User: An aspartate on one of the target's strands meets a tyrosine from my nanobody's CDR3. The target is a methyltransferase domain-containing protein from the Terrabacteria group.

Target sequence: MLNQKGFNLWANDYDKTVQVSEEKNEYPFAGYKKILNMIFNEVMKKPQSNVLDIGFGTGVLTGKLYENGHAIDGIDFSSEMIRHAQMKMPDANLMEWDFSKGLPDSLKQKKYDFIISTYALHHLSDREKVGFIHNLLPLLSKTGKILIGDISFKNRQQLEQCKSDNLSHWDHDEFYFAADEITEALTPYGHCEYQSVSHCGGIFVITA

Starting nanobody: EVQLVESGGGLVQAGGSLRLSCVASGITRLSIIMAWYRQPPGNERDWVATIFPGISDYADSVKGRFTVSRDNAKNTLYLQMNSLEPEDTATYYCWDYRRDIWGQGTLVTVSS

Predicted complex (target, then binder):
Amino acid sequence: MLNQKGFNLWANDYDKTVQVSEEKNEYPFAGYKKILNMIFNEVMKKPQSNVLDIGFGTGVLTGKLYENGHAIDGIDFSSEMIRHAQMKMPDANLMEWDFSKGLPDSLKQKKYDFIISTYALHHLSDREKVGFIHNLLPLLSKTGKILIGDISFKNRQQLEQCKSDNLSHWDHDEFYFAADEITEALTPYGHCEYQSVSHCGGIFVITA
Amino acid sequence: EVQLVESGGGLVQAGGSLRLSCVASGITRLSIIMAWYRQPPGNERDWVATIFPGISDYADSVKGRFTVSRDNAKNTLYLQMNSLEPEDTATYYCWDYRRDIWGQGTLVTVSS
Repeated sequence: MLNQKGFNLWANDYDKTVQVSEEKNEYPFAGYKKILNMIFNEVMKKPQSNVLDIGFGTGVLTGKLYENGHAIDGIDFSSEMIRHAQMKMPDANLMEWDFSKGLPDSLKQKKYDFIISTYALHHLSDREKVGFIHNLLPLLSKTGKILIGDISFKNRQQLEQCKSDNLSHWDHDEFYFAADEITEALTPYGHCEYQSVSHCGGIFVITA
Repeated sequence: EVQLVESGGGLVQAGGSLRLSCVASGITRLSIIMAWYRQPPGNERDWVATIFPGISDYADSVKGRFTVSRDNAKNTLYLQMNSLEPEDTATYYCWDYRRDIWGQGTLVTVSS
């Protein structure tokens, strides 16, 4: 079970480059900051761990892990995000890659203490999600974990309720996680636990 | 078809202000991460600012002078540019991270 206690990902940045606005508890971002902070705290429990970040985006989470001495590998489909992140993380191994095509071959011989993904997998179909996660399991070290924080729901019914409540703003090109379905689909391959953080967001902890 | 259209560029004297807008169409909402980039004449595209839930981040060269914001009801991203310098002269682009699409750009020229 992940928690918010310990480290604070969102603590004041000394250079004051980050502006924090009030977060509304609404689809699709409800729980975003808490989810990222909970994943940050879990990785921080193992100093100098080997971390793979799938879809690291701006590098808010990954950048803080790098600053705290973790070894970072990352993939993102955007060359612009790679360029930006590489300037902040000169020692990180960052790679442009389209996740819909699986994993790059160069990663298949590596082992990670943590594989993290935040708000980066909801463009994969339900079947593609399961296949992608299955391909990540061999990359885990013996005690390694996959930590996925994303738009998610305990079950399909709650997903459909959220859709009904937000129909005018619903993104029909995205496929959100139904945790009971993903957990069941992953049963042959590993162990998956889900923790709701908000009505439309949560965290999966997956081990081989 | 998803489109991003920037506006609000123009000629302004050093020390002045401009507000850029980026209106998204063909989508029901902006992506969780949106950004502004700029391309000075004859140079590579440079990152300017990024906005995502509860946080905004800025290039060192614009910190304290530029503010990014968004209006999800209007599918619009904004860049408020204050204390403009000639070095801010560039074509400014908005960018939707998840969809990897760019606007066509709006030119900002800052004269001394």

How should I read your answers?

Advisor: All structures and effects on binding come from computed models of the complex, not from measurement. Numbering is sequential along each chain, and mutations are always in the nanobody. Each candidate is compared with the running best, initially your starting sequence.

User: Ser56 in CDR2 shares a backbone hydrogen bond with target Gln19. What does Ser56Ala do?

Advisor: The calculation has no real preference, so the starting design stays. Ala56 only grazes target Asp15 and Lys16, and the bond disappears, as does one between binder Gly54 and target Ser21. Neither seems essential here.

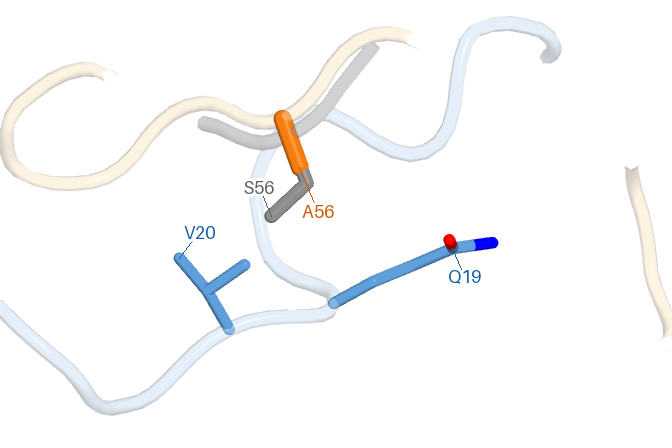
Ser56Ala near target Gln19 and Val20, with the old side chain gray, the new one orange and target residues blue. In every panel, a dashed line is a polar contact in that particular model; the text follows the consensus of the predictions, so the two can differ.

User: What about Ile32His + Asp57Asn? Ile32 in CDR1 rests against target Phe29, Tyr32 and Tyr119. Asp57 in CDR2 hydrogen-bonds to target Thr17 and forms a salt bridge with Lys88.

Advisor: This candidate is disfavored, and no reliable pose emerges. Either added polarity among aromatic rings or the lost charge could be responsible.

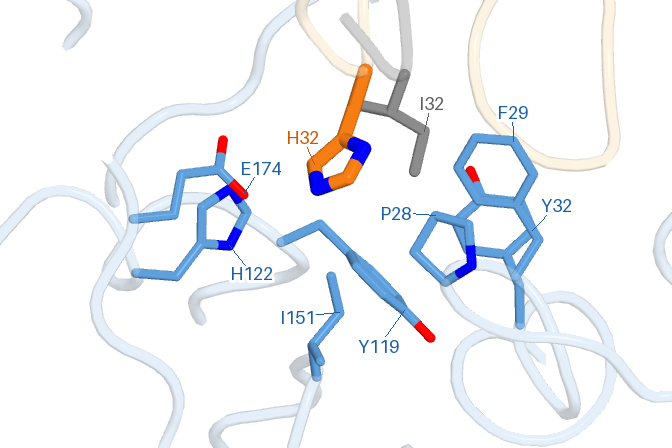
Ile32His near target Phe29, Tyr32 and Tyr119.

User: Thr28 in CDR1 hydrogen-bonds to the backbone of target Trp170. How does Thr28Ser fare?

Advisor: It is favored by the calculation and becomes the running best. Serine keeps the same bond without threonine's methyl group; the contacts don't explain the gain.

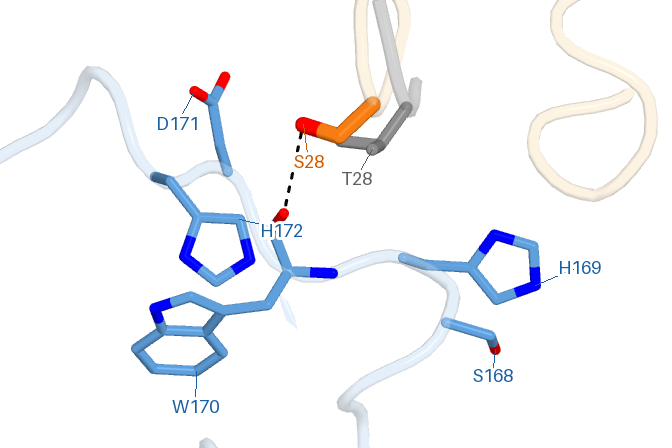
Thr28Ser beside target His169, Trp170 and Asp171.

User: Consider Gly54Trp + Tyr58Gln, both in CDR2. Gly54 bonds backbone to backbone with target Ser21. Tyr58 does likewise with target Thr17 and leans on Gln19.

Advisor: The calculation strongly disfavors the pair and cannot place the nanobody with confidence. Tryptophan may be too bulky for glycine's spot, though losing the tyrosine ring could also matter.

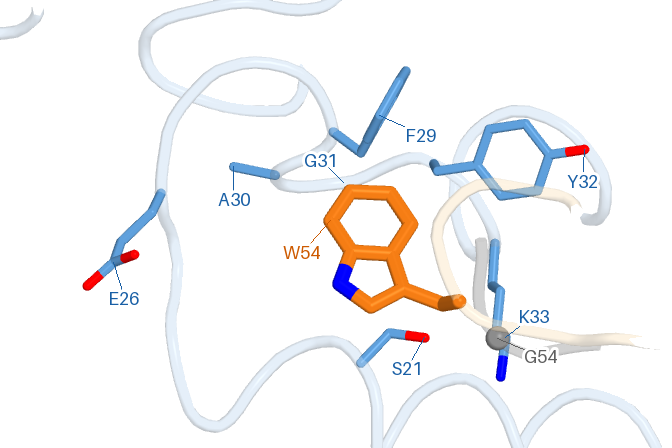
Gly54Trp near target Ser21, Tyr32 and Lys33.

User: And Arg29Phe + Ser56Thr? Arg29 in CDR1 lies against target Pro28, and Ser56 has its backbone bond to target Gln19.

Advisor: That is disfavored. Phe29 reaches target Tyr27, Pro28, Phe29 and Asp171, but Thr56 merely brushes target Thr17, and the backbone bonds at binder positions 54 and 56 vanish. Since Ser56Ala tolerates similar losses, removing a positive charge beside an acidic loop may be the cost.

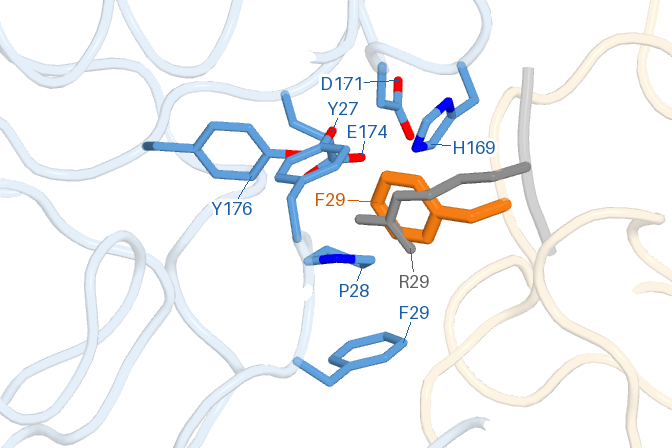
Arg29Phe among target Tyr27, Pro28, Phe29 and Asp171.

User: Ser28 bonds to target Trp170's backbone, while Asp57 contacts target Thr17, Val18 and Lys88. What happens with Ser28Lys + Asp57Pro?

Advisor: It is heavily disfavored, with no dependable pose. Lysine replaces a compact hydroxyl, and proline removes a charge while constraining the backbone; either could disturb the fit.

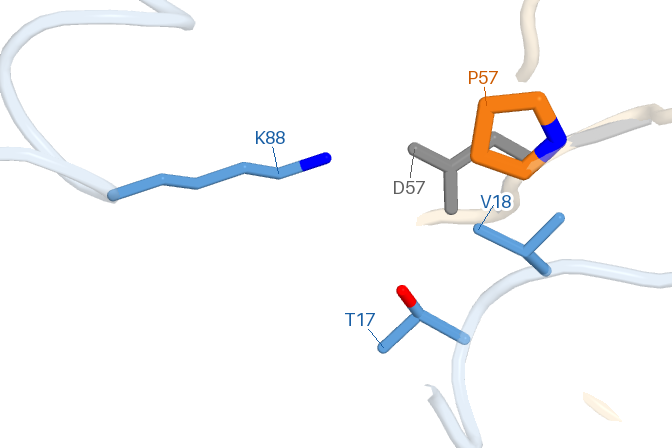
Asp57Pro laid onto the earlier design's pose, near target Thr17, Val18 and Lys88.

User: What does Ser56Ala do now that Ser28 is present? Ser56 still bonds to target Gln19's backbone.

Advisor: Again the calculation is indifferent, and the running best stands. Ala56 skims target Thr17 and Val18 without that bond, suggesting that serine contributes little.

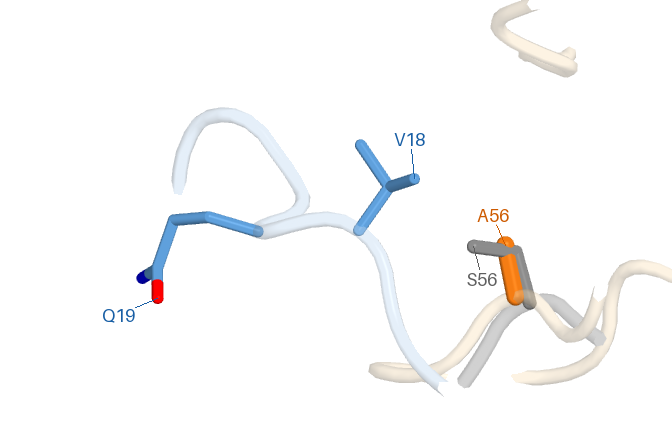
Ser56Ala beside target Val18 and Gln19.

User: How about Phe52Glu + Gly54Ala? Phe52 in CDR2 sits against target Tyr32, Thr58 and Val60, and Gly54 has its backbone bond to target Ser21.

Advisor: Strongly favored by the calculation, this becomes the running best. Glu52 hydrogen-bonds to target Tyr32 and Thr58, while Ala54 nestles against target Trp10, Tyr32 and Lys33. The carboxylate probably satisfies hydroxyls that phenylalanine cannot, and the methyl may fill a small gap, but their contributions aren't separated.

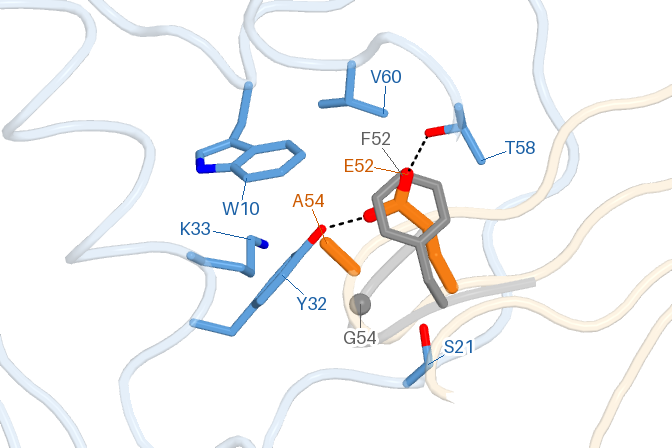
Phe52Glu + Gly54Ala with target Trp10, Tyr32, Lys33 and Thr58.

User: In CDR1, Ile32 contacts target Phe29 and Tyr119, and Ile33 contacts target Gly57 and Thr58. What of Ile32Phe + Ile33Asn?

Advisor: The pair is sharply disfavored. Phe32 additionally reaches target Pro28, Tyr32 and Ile151, whereas Asn33 scarcely meets isoleucine's former partners. The ring may crowd its surroundings, or lost nonpolar packing at 33 may outweigh the additions.

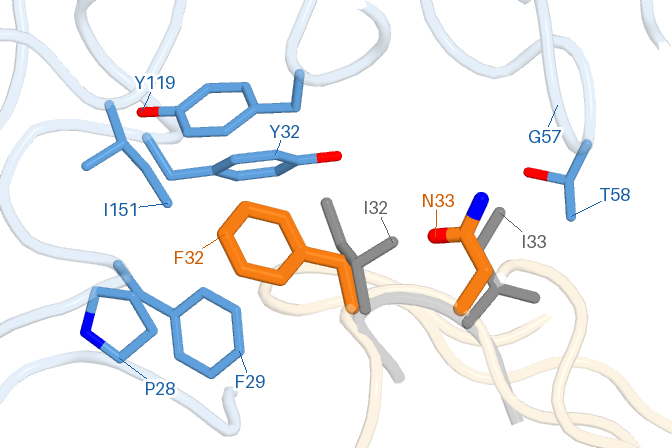
Ile32Phe + Ile33Asn with target Phe29, Gly57, Thr58 and Tyr119.

User: Tyr97 in CDR3 hydrogen-bonds to that strand aspartate, target Asp76, and also lies against Phe77, Ser78 and Met81. What does Tyr97Arg do?

Advisor: The calculation disfavors it by a wide margin. Arg97 forms a salt bridge with target Asp76 and keeps Met81, but loses Phe77 and Ser78. Charge pairing apparently cannot replace the ring's broad fit.

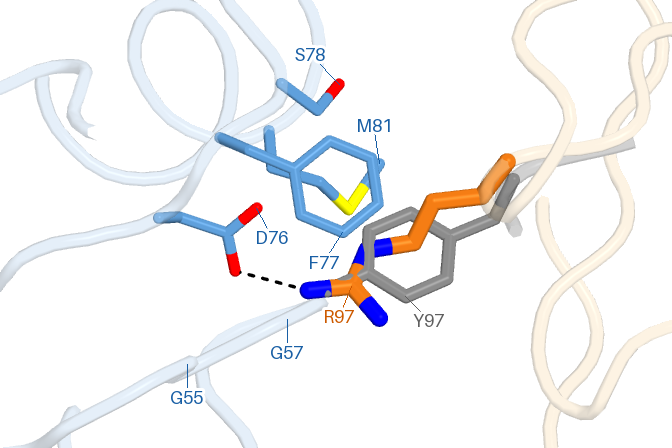
Tyr97Arg with target Asp76, Phe77, Ser78 and Met81.

User: And Ile51Gln + Trp95Lys? Ile51 in CDR2 has no consistent target contact; Trp95 in CDR3 covers target Glu80 and Met81.

Advisor: This is strongly disfavored. Gln51 just brushes target Ser21, Lys95 hardly reaches target Glu80, and binder Tyr97 loses its bond to target Asp76. Tryptophan may support its neighbors, although Ile51Gln could also unsettle the fold.

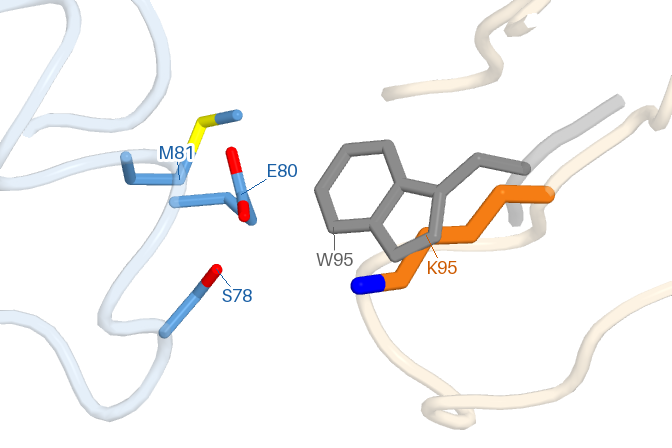
Trp95Lys near target Ser78, Glu80 and Met81.

User: Asp57 pairs with target Lys88, and Tyr97 spans target Asp76, Phe77, Ser78 and Met81. How does Asp57Ala + Tyr97Met compare?

Advisor: It is heavily disfavored. Ala57 only skims target Thr17 and Val18, and Met97 retains just target Met81. Losing both the salt bridge and the tyrosine's hydrogen bond plausibly explains it.

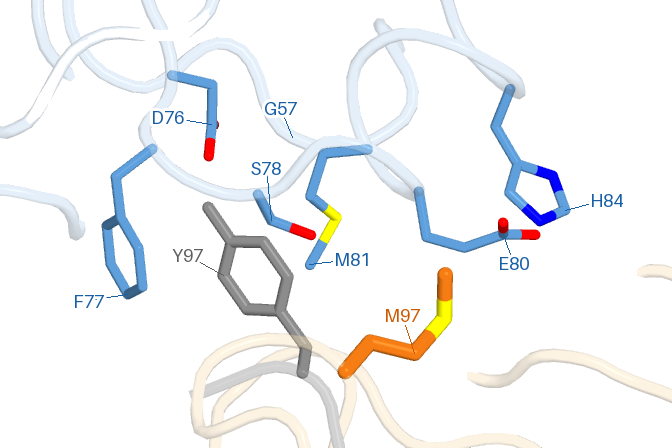
Tyr97Met with target Asp76, Phe77 and Met81.

User: What about Ala54Met + Trp95Tyr? Ala54 touches target Trp10, Tyr32 and Lys33, and Trp95 touches target Glu80 and Met81.

Advisor: The calculation strongly disfavors it. Both positions keep those partners, Met54 adds target Glu22, and Tyr95 hydrogen-bonds to target Ser78. Binder Ile55 does lose target Val60, perhaps through crowding, but the contacts don't account for so large a drop.

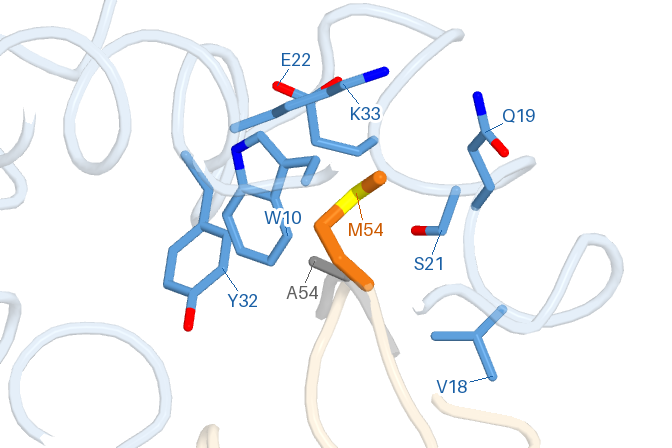
Ala54Met with target Trp10, Glu22, Tyr32 and Lys33.

User: Ser56 now only grazes target Thr17, Val18 and Gln19, while Asp57 pairs with target Lys88. What happens with Ser56Thr + Asp57Lys?

Advisor: The combination is disfavored. Thr56 bonds to target Gln19's backbone, but Lys57 makes only faint contact with target Thr58 and Val60. Reversing the charge opposite target Lys88 is the likelier cost.

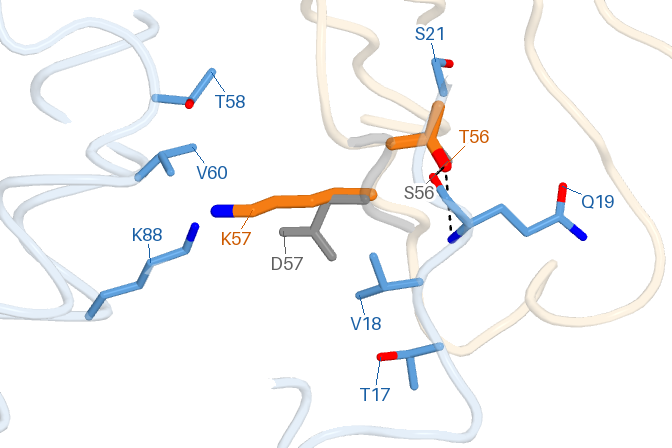
Ser56Thr + Asp57Lys with target Gln19, Thr58, Val60 and Lys88.

User: And Ser56Asn + Tyr97Phe? Ser56 has those light contacts, and Tyr97 has its ring packing and hydrogen bond to target Asp76.

Advisor: It is sharply disfavored by the calculation. Asn56 makes the backbone bond to target Gln19. Phe97 keeps the packing and adds target Gly57, but cannot hydrogen-bond to Asp76. That points to the missing hydroxyl, though Asn56 may contribute.

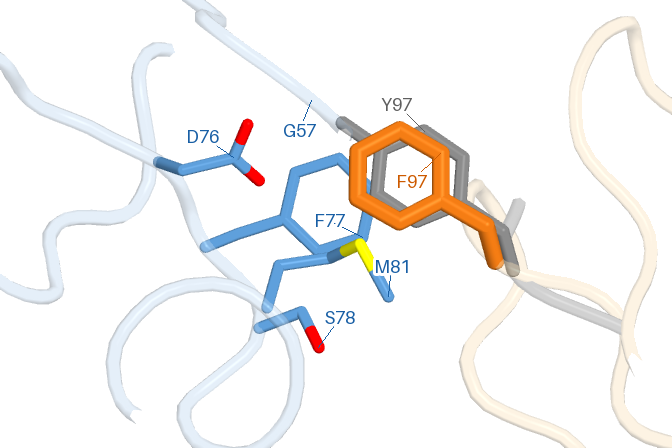
Tyr97Phe with target Gly57, Asp76, Phe77 and Met81.

User: Consider Asp57Glu + Arg98Lys. Asp57 pairs with target Lys88. Arg98 in CDR3 lies against target His123, forms salt bridges with Asp171 and Glu174, and bonds to Asp173's backbone.

Advisor: The calculation favors this candidate, making it the running best. Glu57 keeps target Lys88, hydrogen-bonds to His84 and touches Val18. Lys98 preserves the packing and salt bridges without the backbone bond, and binder Arg29 gains a bond to target Tyr176. Glutamate's longer reach may help, but neither mutation is tested alone.

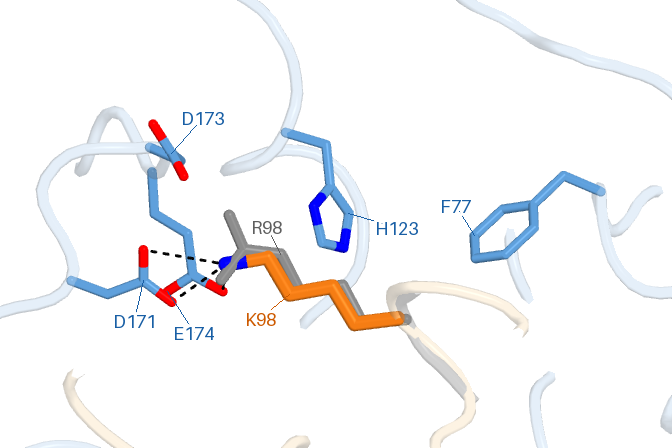
Arg98Lys with target His123, Asp171, Asp173 and Glu174.

User: Tyr97 still bonds to target Asp76 and rests on Phe77, Ser78 and Met81. What does Tyr97Leu do?

Advisor: It is strongly disfavored. Leu97 keeps only target Met81, and binder Ser28 and Ala54 lose backbone bonds elsewhere. A nonpolar side chain lacking both ring and hydroxyl seems insufficient here.

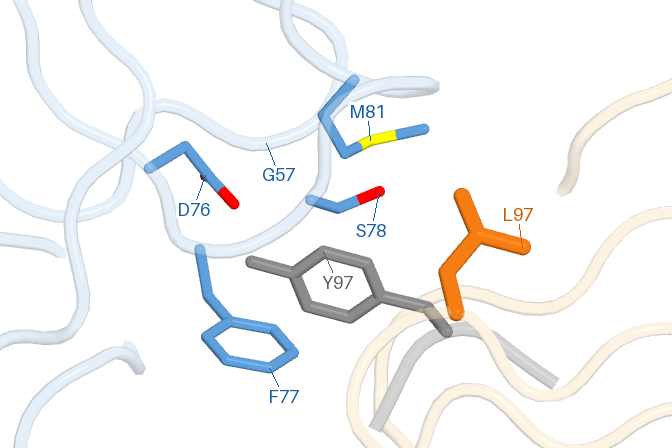
Tyr97Leu with target Asp76, Phe77, Ser78 and Met81.

User: Glu52 hydrogen-bonds to target Tyr32 and Thr58 and touches Val60. How does Glu52Tyr fare?

Advisor: The calculation disfavors it. Tyr52 keeps the bond to target Thr58 and contact with Val60, but loses Tyr32. Glutamate's ability to engage both hydroxyls probably matters.

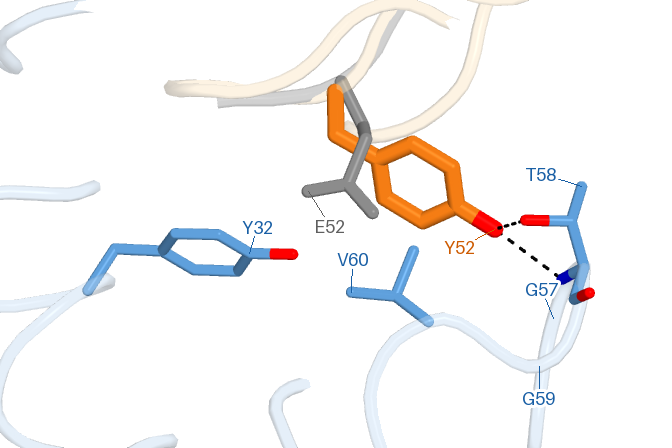
Glu52Tyr with target Tyr32, Thr58 and Val60.

User: Which design comes out best overall?

Advisor: The one carrying Thr28Ser + Phe52Glu + Gly54Ala + Asp57Glu + Arg98Lys. It is strongly favored over the start and its modelled interface is confident, though real binding remains unknown.

Final nanobody: EVQLVESGGGLVQAGGSLRLSCVASGISRLSIIMAWYRQPPGNERDWVATIEPAISEYADSVKGRFTVSRDNAKNTLYLQMNSLEPEDTATYYCWDYKRDIWGQGTLVTVSS

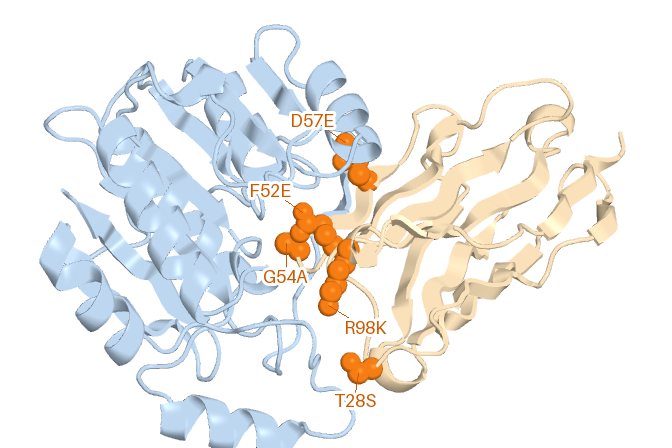
The final complex, with the target pale blue, the binder pale orange and side chains that differ from the start as orange spheres.

User: What does this target want from a binder?

Advisor: The predictions most clearly favor tyrosine at binder position 97, its hydroxyl on target Asp76 and its ring against Phe77, Ser78 and Met81. They also favor glutamate at 52, bridging target Tyr32 and Thr58, and serine at 28, beside target Trp170's backbone.

From paired mutations, and so less certainly, they favor alanine at 54 against target Trp10, an acid at 57 facing target Lys88, and positive residues at 29 and 98 near target Asp171 and Glu174. They support keeping binder Ile32 and Ile33 for nonpolar packing, and Trp95 over target Glu80 and Met81. Position 56 accepts serine or alanine.

The predictions argue against replacing Tyr97, putting bulk at 54, or removing or reversing the charge at 57. Extra contacts alone do not make a candidate favored.